User: The target is a response regulator receiver domain-containing protein from Desulfovibrionaceae, and the binder is a 63-residue minibinder.

Target: MEKSSKGIIKVLVVDDEERFRKTTVRMLKDKGLVVDDAADGAIALEKLAEGDFDVVLLDIKMPGLSGEETFHRIQQNSFDVETVFLSGHVSLNRAVDLIQHGAFDYILKPASFQDIFKKIQKAYDQKMLRNGKIDIHDLLSNPE

Starting design: MHLVEGLDKKDRPFRVIGELIRVEKIASDTALFKFKDLSGRYVTVEISKQDLDTGKIRMEFLQ

Computed backbone of the complex, before any changes:
């Protein structure tokens, strides 16, 4: 089995706030990731149906189809994607519940780019291990 | 599907065949692995780098 320390991660950024969304897309692209975005959950679901993404960065509170509703539809459609939520303090109980139902993790707002990037990398690793694209030795290391 | 087998912390043999549901790293060298086995039960296994290096635990992807 050929191993790569880092594959090309494909990310969908879903957030109704244009400036945060566009800034996040730019910064992730600058790290060499393949990135697309959606301003709402309905557009996100359309893009997930048409493309292959590894990770979805998903805001919980959005007008129209909420992040939680979007996640449930992702599960109903069996899209093979890891979901990382963006959550404000008032939505924390929902974020924890969503993780218990299969979401990968959450990031508390205001979110640093470093936290976003690290969670995306970890989510990608989980997907790759689950699908047999890396093995457990690729995940665990001796170095501190 | 994955096969995980080896010795538990009391040195008793164990074997799990199932779908990997979740990985939670708790240290650079250690993670918790949650599986849904063939009977639909959830089983969590803690695996360290030392477990792998010594052969105490093995994990294999089943194609």
């Amino acid at each position: 089995m050929e191993k790569s320390s880092k594959g090309i991660i494909k990310v969908l950024v879903v957030d109704d706030e244009e400036r945060f969304r566009k800034t996040t897309v730019r910064m992730l692209k600058d790290k060499g990731l393949v990135v697309d975005d959606a301003a709402d959950g309905a557009i996100a679901l359309e893009k997930l149906a048409e493309g292959d993404f590894d990770v979805v960065l998903l805001d919980i509170k959005m007008p129209g189809l909420s992040g939680e509703e979007t996640f449930h539809r992702i599960q109903q459609n069996s899209f093979d994607v890891e979901t990382v939520f963006l959550s404000g303090h008032v939505s924390l109980n929902r974020a924890v519940d969503l993780i218990q139902h299969g979401a990968f993790d959450y990031i508390l707002k205001p979110a640093s780019f470093q936290d976003i990037f690290k969670k995306i990398q970890k989510a990608y690793d989980q997907k790759m291990l689950r699908n047999g694209k890396i093995d457990i030795h690729d995940l665990l290391s001796n170095p501190e | 599907m994955h096969l995980v087998e080896g010795l538990d912390k009391k040195d008793r043999p164990f074997r799990v065949i199932g779908e990997l549901i979740r990985v939670e790293k708790i240290a650079s060298d250690t993670a918790l692995f949650k599986f849904k086995d063939l009977s639909g039960r959830y089983v969590t296994v803690e695996i360290s780098k030392q477990d792998l290096d010594t052969g105490k635990i093995r994990m294999e992807f089943l194609q």

How does the design sit?

Advisor: Every structure and binding outcome here is computed, and none is measured. The binder mainly holds the target's C-terminal helices. Binder Leu20, Phe33, Ile47, Leu52 and Met59 cover a hydrophobic patch around target Leu129, Ile136 and Leu139. The binder's second strand adds hydrogen bonds through Arg22, Val23 and Lys25, while its His2, Ser28, Lys49 and Phe61 make contacts around the edges.

User: Does Lys49Leu represent an improvement in binding?

Advisor: No, it is predicted to be a large regression. Lys49, on the binder's helix, lies against target Leu140, Ser141 and Asn142. With leucine, the binder has no reliable placement. A shorter, uncharged side chain may suit this partly polar edge poorly. The starting design remains the running best.

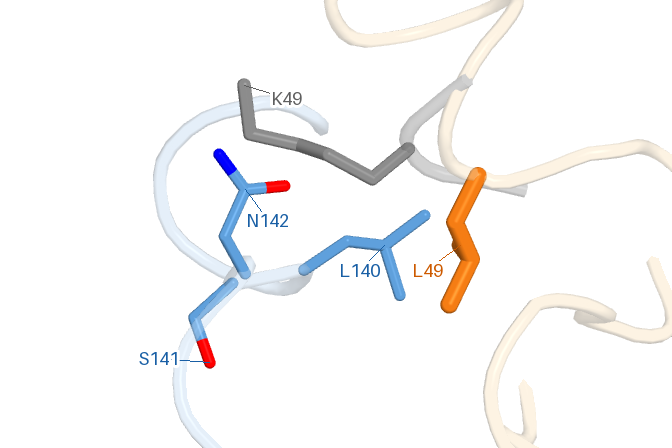
Lys49Leu is overlaid on the earlier pose near target Leu140, Ser141 and Asn142, with the old side chain gray, the new one orange and target residues blue. Dashes in these pictures mark polar contacts in a single prediction; a bond that most other predictions lack is treated as absent in the text.

User: Evaluate the effect of Arg22His on affinity.

Advisor: There is no discernible effect on predicted affinity. Binder Arg22 hydrogen-bonds to the backbone of target loop residues Ala103 and Phe104. Histidine gives up those bonds and rests against Phe104, which may compensate. The swap is not kept.

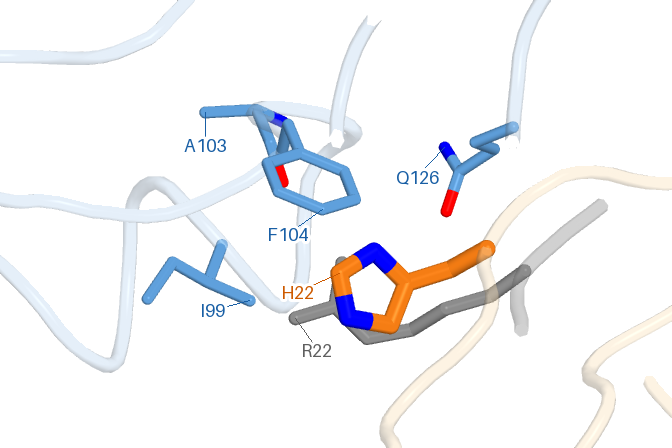
Arg22His is shown with target Ile99, Ala103, Phe104 and Gln126.

User: Lys25Arg/Asp29Ile: good idea or bad idea?

Advisor: Neither, really, as predicted binding holds steady. Arginine keeps the lysine's hydrogen bond to the backbone of target Leu139 and adds one to Asn142, though it loses the packing against Leu139. Binder loop position 29 only grazes the target with either residue. Meanwhile, binder Ser28 loses its backbone bond to target Ser141, and binder Lys49 leaves Leu140 and Ser141. Gains and losses may cancel, and neither swap is kept.

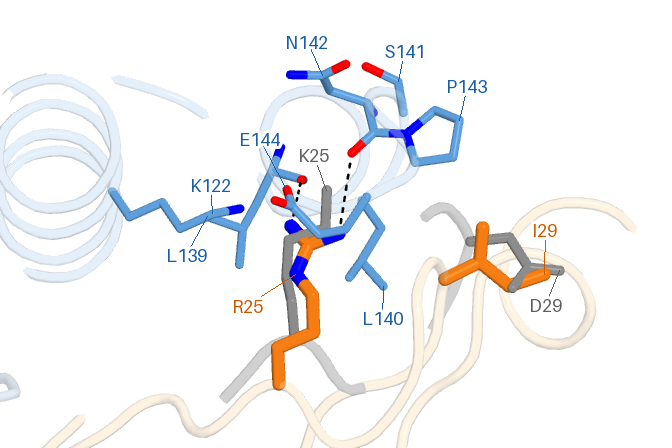
Lys25Arg/Asp29Ile is shown with the target stretch from Leu139 to Glu144.

User: How does binding shift, if at all, with Val23Ile/Lys49His?

Advisor: It shifts sharply downward in the prediction. Binder Val23 touches target Gln126 and bonds to it through its own backbone, while binder Lys49 lines target Leu140 to Asn142. The variant has no dependable pose. Losing the lysine again is suspicious, but the bulkier isoleucine could also contribute.

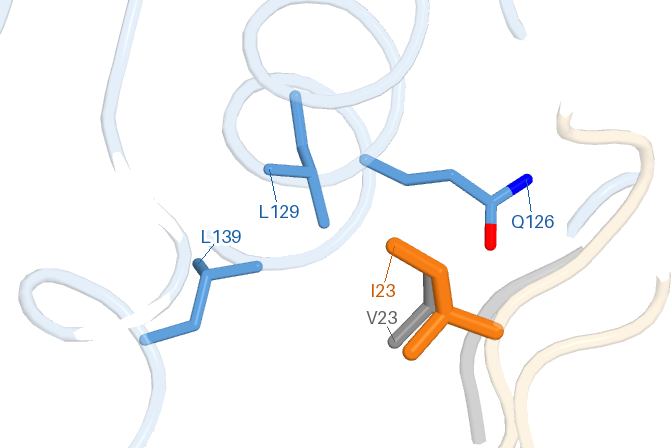
Val23Ile is shown with target Gln126, Leu129 and Leu139.

User: Report the expected outcome of Ser28Asp relative to the running best.

Advisor: Binding is likely comparable. Ser28, in a binder loop, makes a backbone-to-backbone hydrogen bond with target Ser141. Aspartate touches target Pro143 instead, and binder Val23 stops packing against target Gln126. The loop's bond appears dispensable, and the starting design stays.

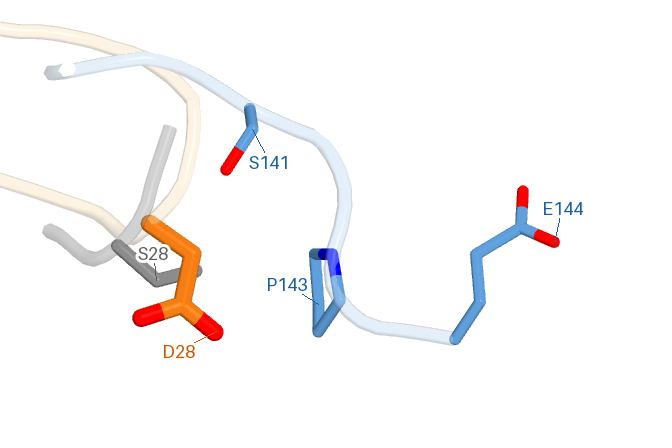
Ser28Asp is shown with target Ser141, Pro143 and Glu144.

User: Does Lys25Arg/Leu52Val improve binding?

Advisor: Yes, it is a predicted improvement. Binder Arg25 bonds to the backbone of target Leu139 and Asn142, this time keeping the packing against Leu139. Arginine's broad, donor-rich tip suits exposed carbonyls near a helix end. On the binder's helix, Val52 touches target Ile136 and His137 just as leucine does. Binder Ser28 loses its bond to Ser141, and binder Lys49 leaves Asn142. Neither swap is tested alone, so the credit belongs to the pair, and both enter the running best.

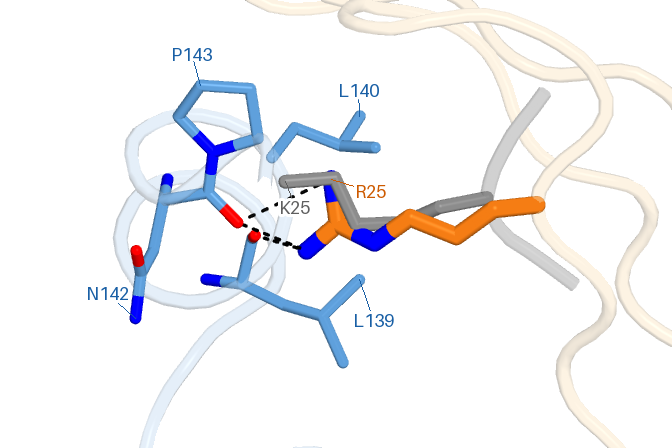
Lys25Arg is shown with target Leu139, Leu140, Asn142 and Pro143.

User: What is the effect of Arg22Met/Phe61Leu on affinity?

Advisor: Predicted affinity decreases steeply. Methionine cannot reproduce binder Arg22's bonds to target Ala103 and Phe104. Leucine replaces the flat ring of Phe61, on the binder's fifth strand, which lies over target Asn131 and Gly132. No convincing complex emerges, and either loss could be responsible.

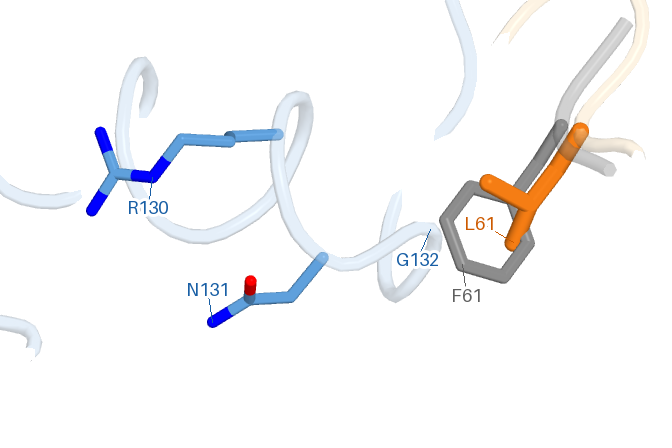
Phe61Leu is overlaid on the earlier pose beside target Arg130, Asn131 and Gly132.

User: Is Arg22Ala/Arg25Glu a good idea or a bad one?

Advisor: A bad one in the prediction, with binding dropping heavily. Both binder arginines donate hydrogen bonds to the target backbone, Arg22 at Ala103 and Phe104, and Arg25 at Leu139 and Asn142. Neither alanine nor a charged glutamate side chain can do that. The binder finds no settled position, though the two effects cannot be separated.

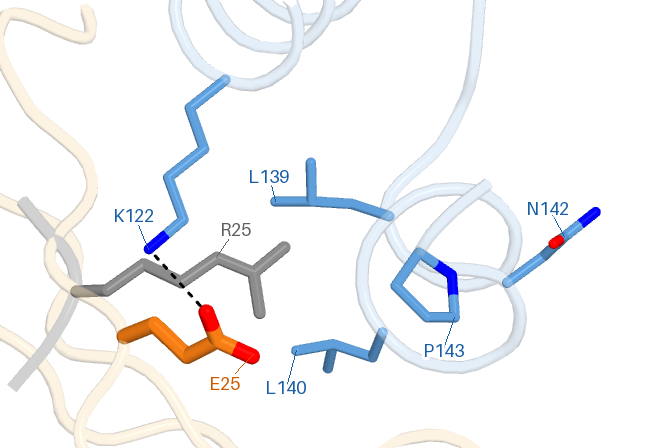
Arg25Glu is shown with target Lys122, Leu139, Leu140, Asn142 and Pro143.

User: Can you tell me how binding shifts with Phe33Val?

Advisor: It shifts upward in the prediction. Phe33, on the binder's third strand, presses against target Leu129, Ile136 and Leu139, whereas valine only brushes Ile136. Binder Val52 also loses Ile136. However, binder Val23 now reaches target Leu129, and binder Arg25 gains packing and a hydrogen bond to the backbone of target Leu140. Removing the ring may let the second strand settle more snugly. Val33 joins the running best.

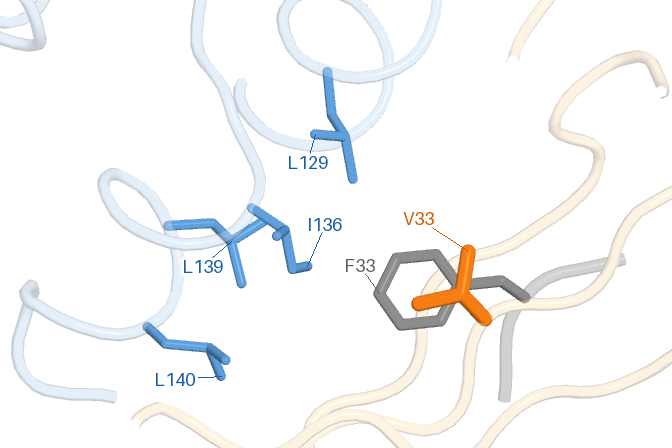
Phe33Val is shown with target Leu129, Ile136, Leu139 and Leu140.

User: What outcome is expected for Leu20Glu/Lys49Met relative to the running best?

Advisor: Binding is likely to be severely impaired. Binder Leu20 rests against target Leu129 and Arg130, and binder Lys49 now lies along target His137 and Leu140. The variant lacks a trustworthy pose. Putting a charge beside the hydrophobic patch could be costly, as could removing the lysine's charge.

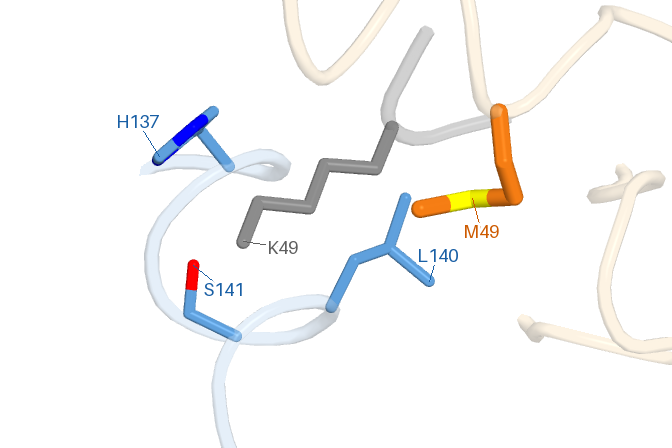
Lys49Met is overlaid on the earlier pose near target His137, Leu140 and Ser141.

User: Is Val23Ala an improvement in binding?

Advisor: No, it is a large predicted regression. In the running best, binder Val23 nestles against target Gln126, Leu129 and Leu139. Alanine keeps the backbone hydrogen bond to Gln126 but loses all that packing. Because the swap comes alone, it points to the valine side chain as an important filler of this space.

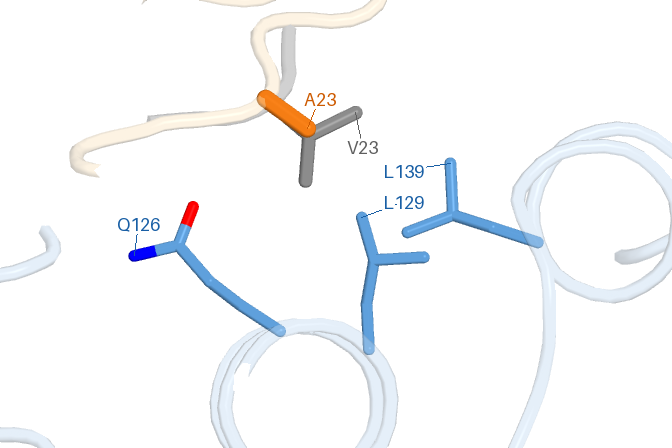
Val23Ala is shown with target Gln126, Leu129 and Leu139.

User: Evaluate how Arg22Leu/Phe61Gln affects affinity.

Advisor: Affinity is predicted to fall a long way. Leucine cannot make binder Arg22's bond to the backbone of target Phe104, and glutamine lacks the ring that binder Phe61 lays over target Asn131 and Gly132. The binding arrangement becomes uncertain, and neither swap can be singled out.

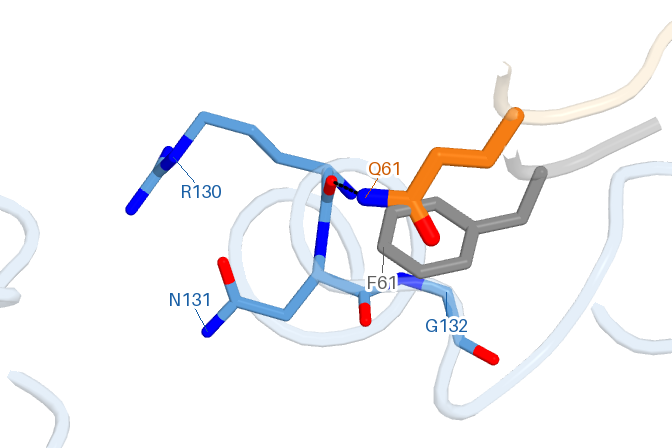
Phe61Gln is shown with target Arg130, Asn131 and Gly132.

User: Arg25Gln: good or bad for binding?

Advisor: Bad, as predicted binding drops. Binder Arg25 bonds to the backbone of target Leu139, Leu140 and Asn142 and lies against Leu140 and Glu144. Glutamine retains only the contact with Leu140. Although it can donate hydrogen bonds, it probably lacks the reach and positive charge that suit this site.

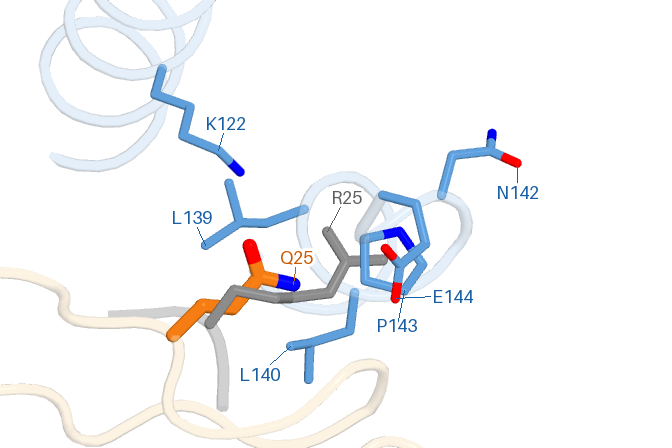
Arg25Gln is shown with target Leu139, Leu140, Asn142 and Glu144.

User: Which way does binding shift, if at all, with Arg22Leu/Asp53Phe?

Advisor: It shifts far downward in the prediction. Binder Leu22 loses the arginine's bond to target Phe104 and only skims Gln126. Asp53, on the binder's helix, hydrogen-bonds to target His137, while phenylalanine makes no lasting contact. Binder Lys49 and Val52 also leave His137, although Lys49 gains a bond to the backbone of target Leu140. Releasing His137 plausibly matters, but the swap at position 22 may share the blame.

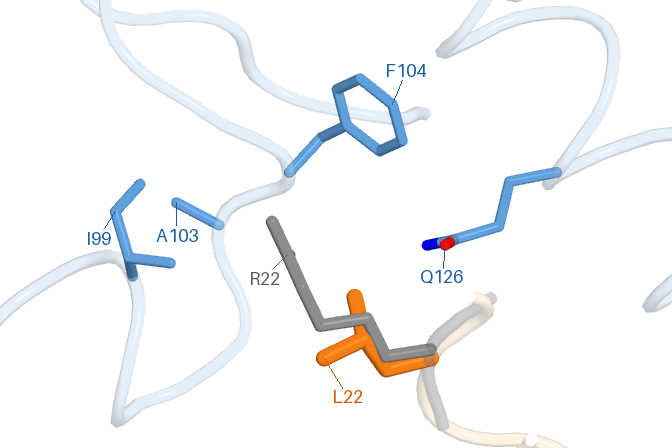
Arg22Leu is shown with target Ile99, Ala103, Phe104 and Gln126.

User: Report the expected outcome of Phe61Asn against the running best.

Advisor: Binding is likely to be greatly impaired. Binder Phe61 covers target Asn131 and Gly132, but asparagine touches only Gly132. Glycine leaves the backbone exposed, offering a surface that a broad ring can cover well. This lone swap suggests that losing the ring also contributes to the earlier drops involving position 61.

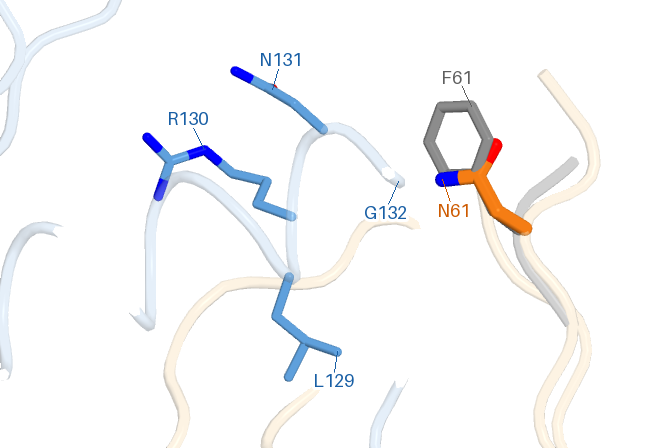
Phe61Asn is shown with target Leu129, Arg130, Asn131 and Gly132.

User: Does Asp53Glu represent an improvement?

Advisor: Yes, binding is predicted to improve. Binder Glu53 keeps the aspartate's hydrogen bond to target His137 and also lies against that residue, while binder Lys49 regains contact with target Ser141. The extra methylene seems to add contact surface while preserving the acidic group. Glu53 is carried into the running best.

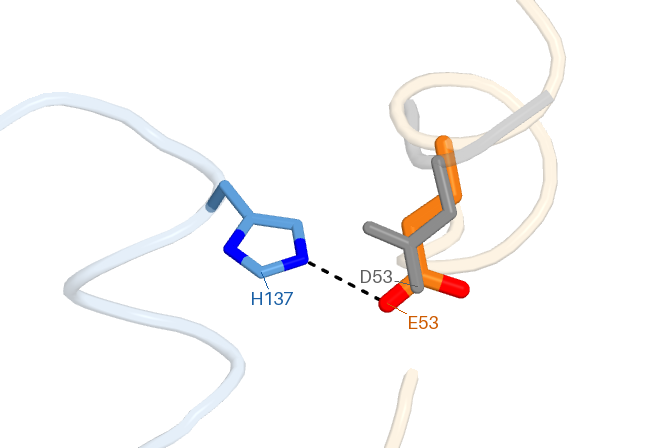
Asp53Glu is shown with target His137.

User: Evaluate the effect of His2Trp/Val23Gln on affinity.

Advisor: Predicted affinity decreases greatly. On the binder's first strand, Trp2 keeps the histidine's bond to the backbone of target Leu129 but trades contact with Arg130 for Gly132 and Asp135. Binder Gln23 keeps its backbone bond to target Gln126 and touches Leu129, Ile136 and Leu139. Binder Ala31 and Val33 gain contact with Ile136, while binder Arg25 loses its bond to Leu139 and binder Met59 leaves Leu129. These mixed changes do not clearly explain so large a drop, though a polar amide may sit poorly in the hydrophobic patch.

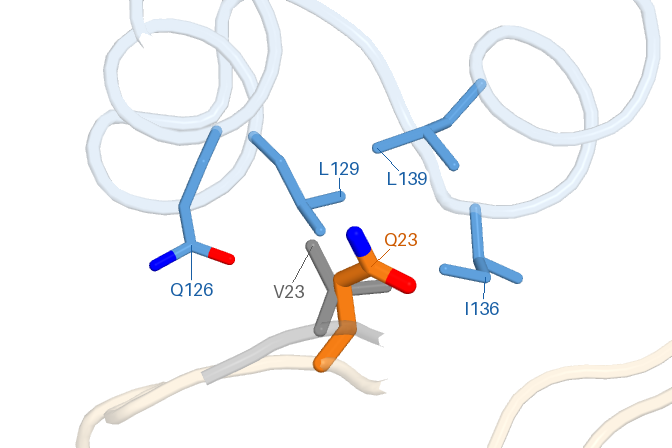
Val23Gln is shown with target Gln126, Leu129, Ile136 and Leu139.

User: Arg25Trp: good idea or bad idea?

Advisor: Bad idea, since modelled binding drops. Tryptophan lies against target Phe104, Lys122, Asp125 and Leu139, abandoning the arginine's bonds to the backbone of Leu139, Leu140 and Asn142. Binder Val52 regains target Ile136, but binder Arg22 loses a bond to Ala103 and binder Val23 leaves Leu129. The new packing apparently cannot replace the lost hydrogen bonds.

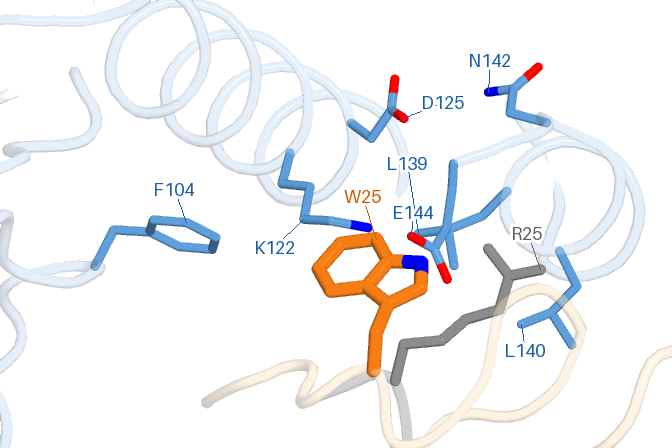
Arg25Trp is shown with target Phe104, Lys122, Asp125 and Leu139.

User: How does binding shift with Arg25Glu/Phe61Gln?

Advisor: It is predicted to shift strongly downward. Glutamate puts a negative charge where binder Arg25 meets the target's backbone carbonyls and Glu144, and glutamine removes binder Phe61's ring from target Asn131 and Gly132. No credible pose results. Lone swaps at each position lower predicted binding, so both probably contribute.

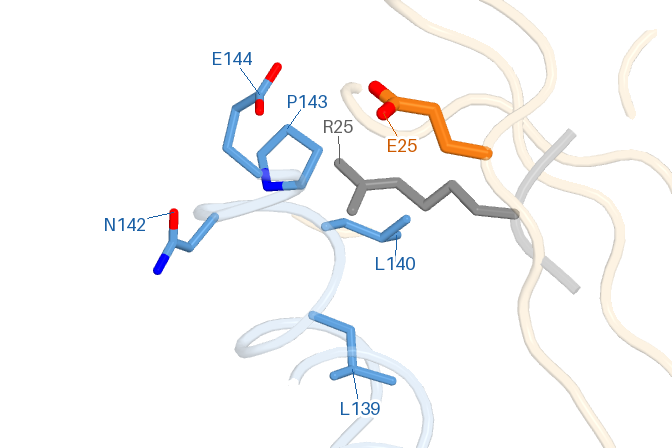
Arg25Glu is shown with target Leu139, Leu140, Asn142, Pro143 and Glu144.

User: Which design is best overall, and what does this target want from a binder?

Advisor: The best design carries Lys25Arg/Phe33Val/Leu52Val/Asp53Glu. It is predicted to bind far better than the starting design, and its interface is modelled with confidence.

Final design: MHLVEGLDKKDRPFRVIGELIRVERIASDTALVKFKDLSGRYVTVEISKQDVETGKIRMEFLQ

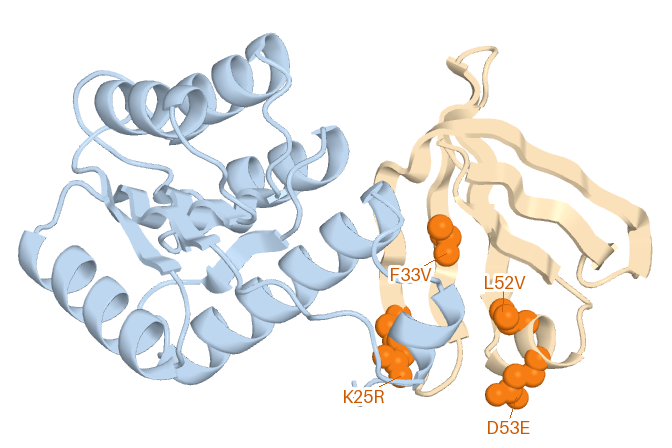
The whole final complex shows the target in pale blue and the binder in pale orange, with side chains that differ from the start as orange spheres.

The predictions favor compact hydrophobic side chains over the target's Leu129, Ile136 and Leu139 patch. Binder position 23 does best with valine, and alanine appears too small. At position 33, valine beats phenylalanine despite touching less. Binder Leu20, Ile47 and Met59 complete the cover, with His2 bonding alongside, though none is tested alone.

Around that patch, the predictions favor arginine at binder position 25 for the backbone of target Leu139, Leu140 and Asn142, and phenylalanine at 61 over target Asn131 and Gly132. They favor glutamate at binder position 53 for target His137, with Val52 beside it, and lysine at 49 along target His137, Leu140 and Ser141. Binder position 22, facing target Phe104, accepts arginine or histidine, while the swaps at loop positions 28 and 29 bring no predicted gain.

The swaps to avoid on these predictions are those that shrink Val23, exchange Phe61's ring for a small polar group, put leucine at 49 or replace Arg25 with glutamine or tryptophan. Aliphatic residues at 22 and glutamate at 20 or 25 also look unfavorable, although that evidence comes only from paired swaps.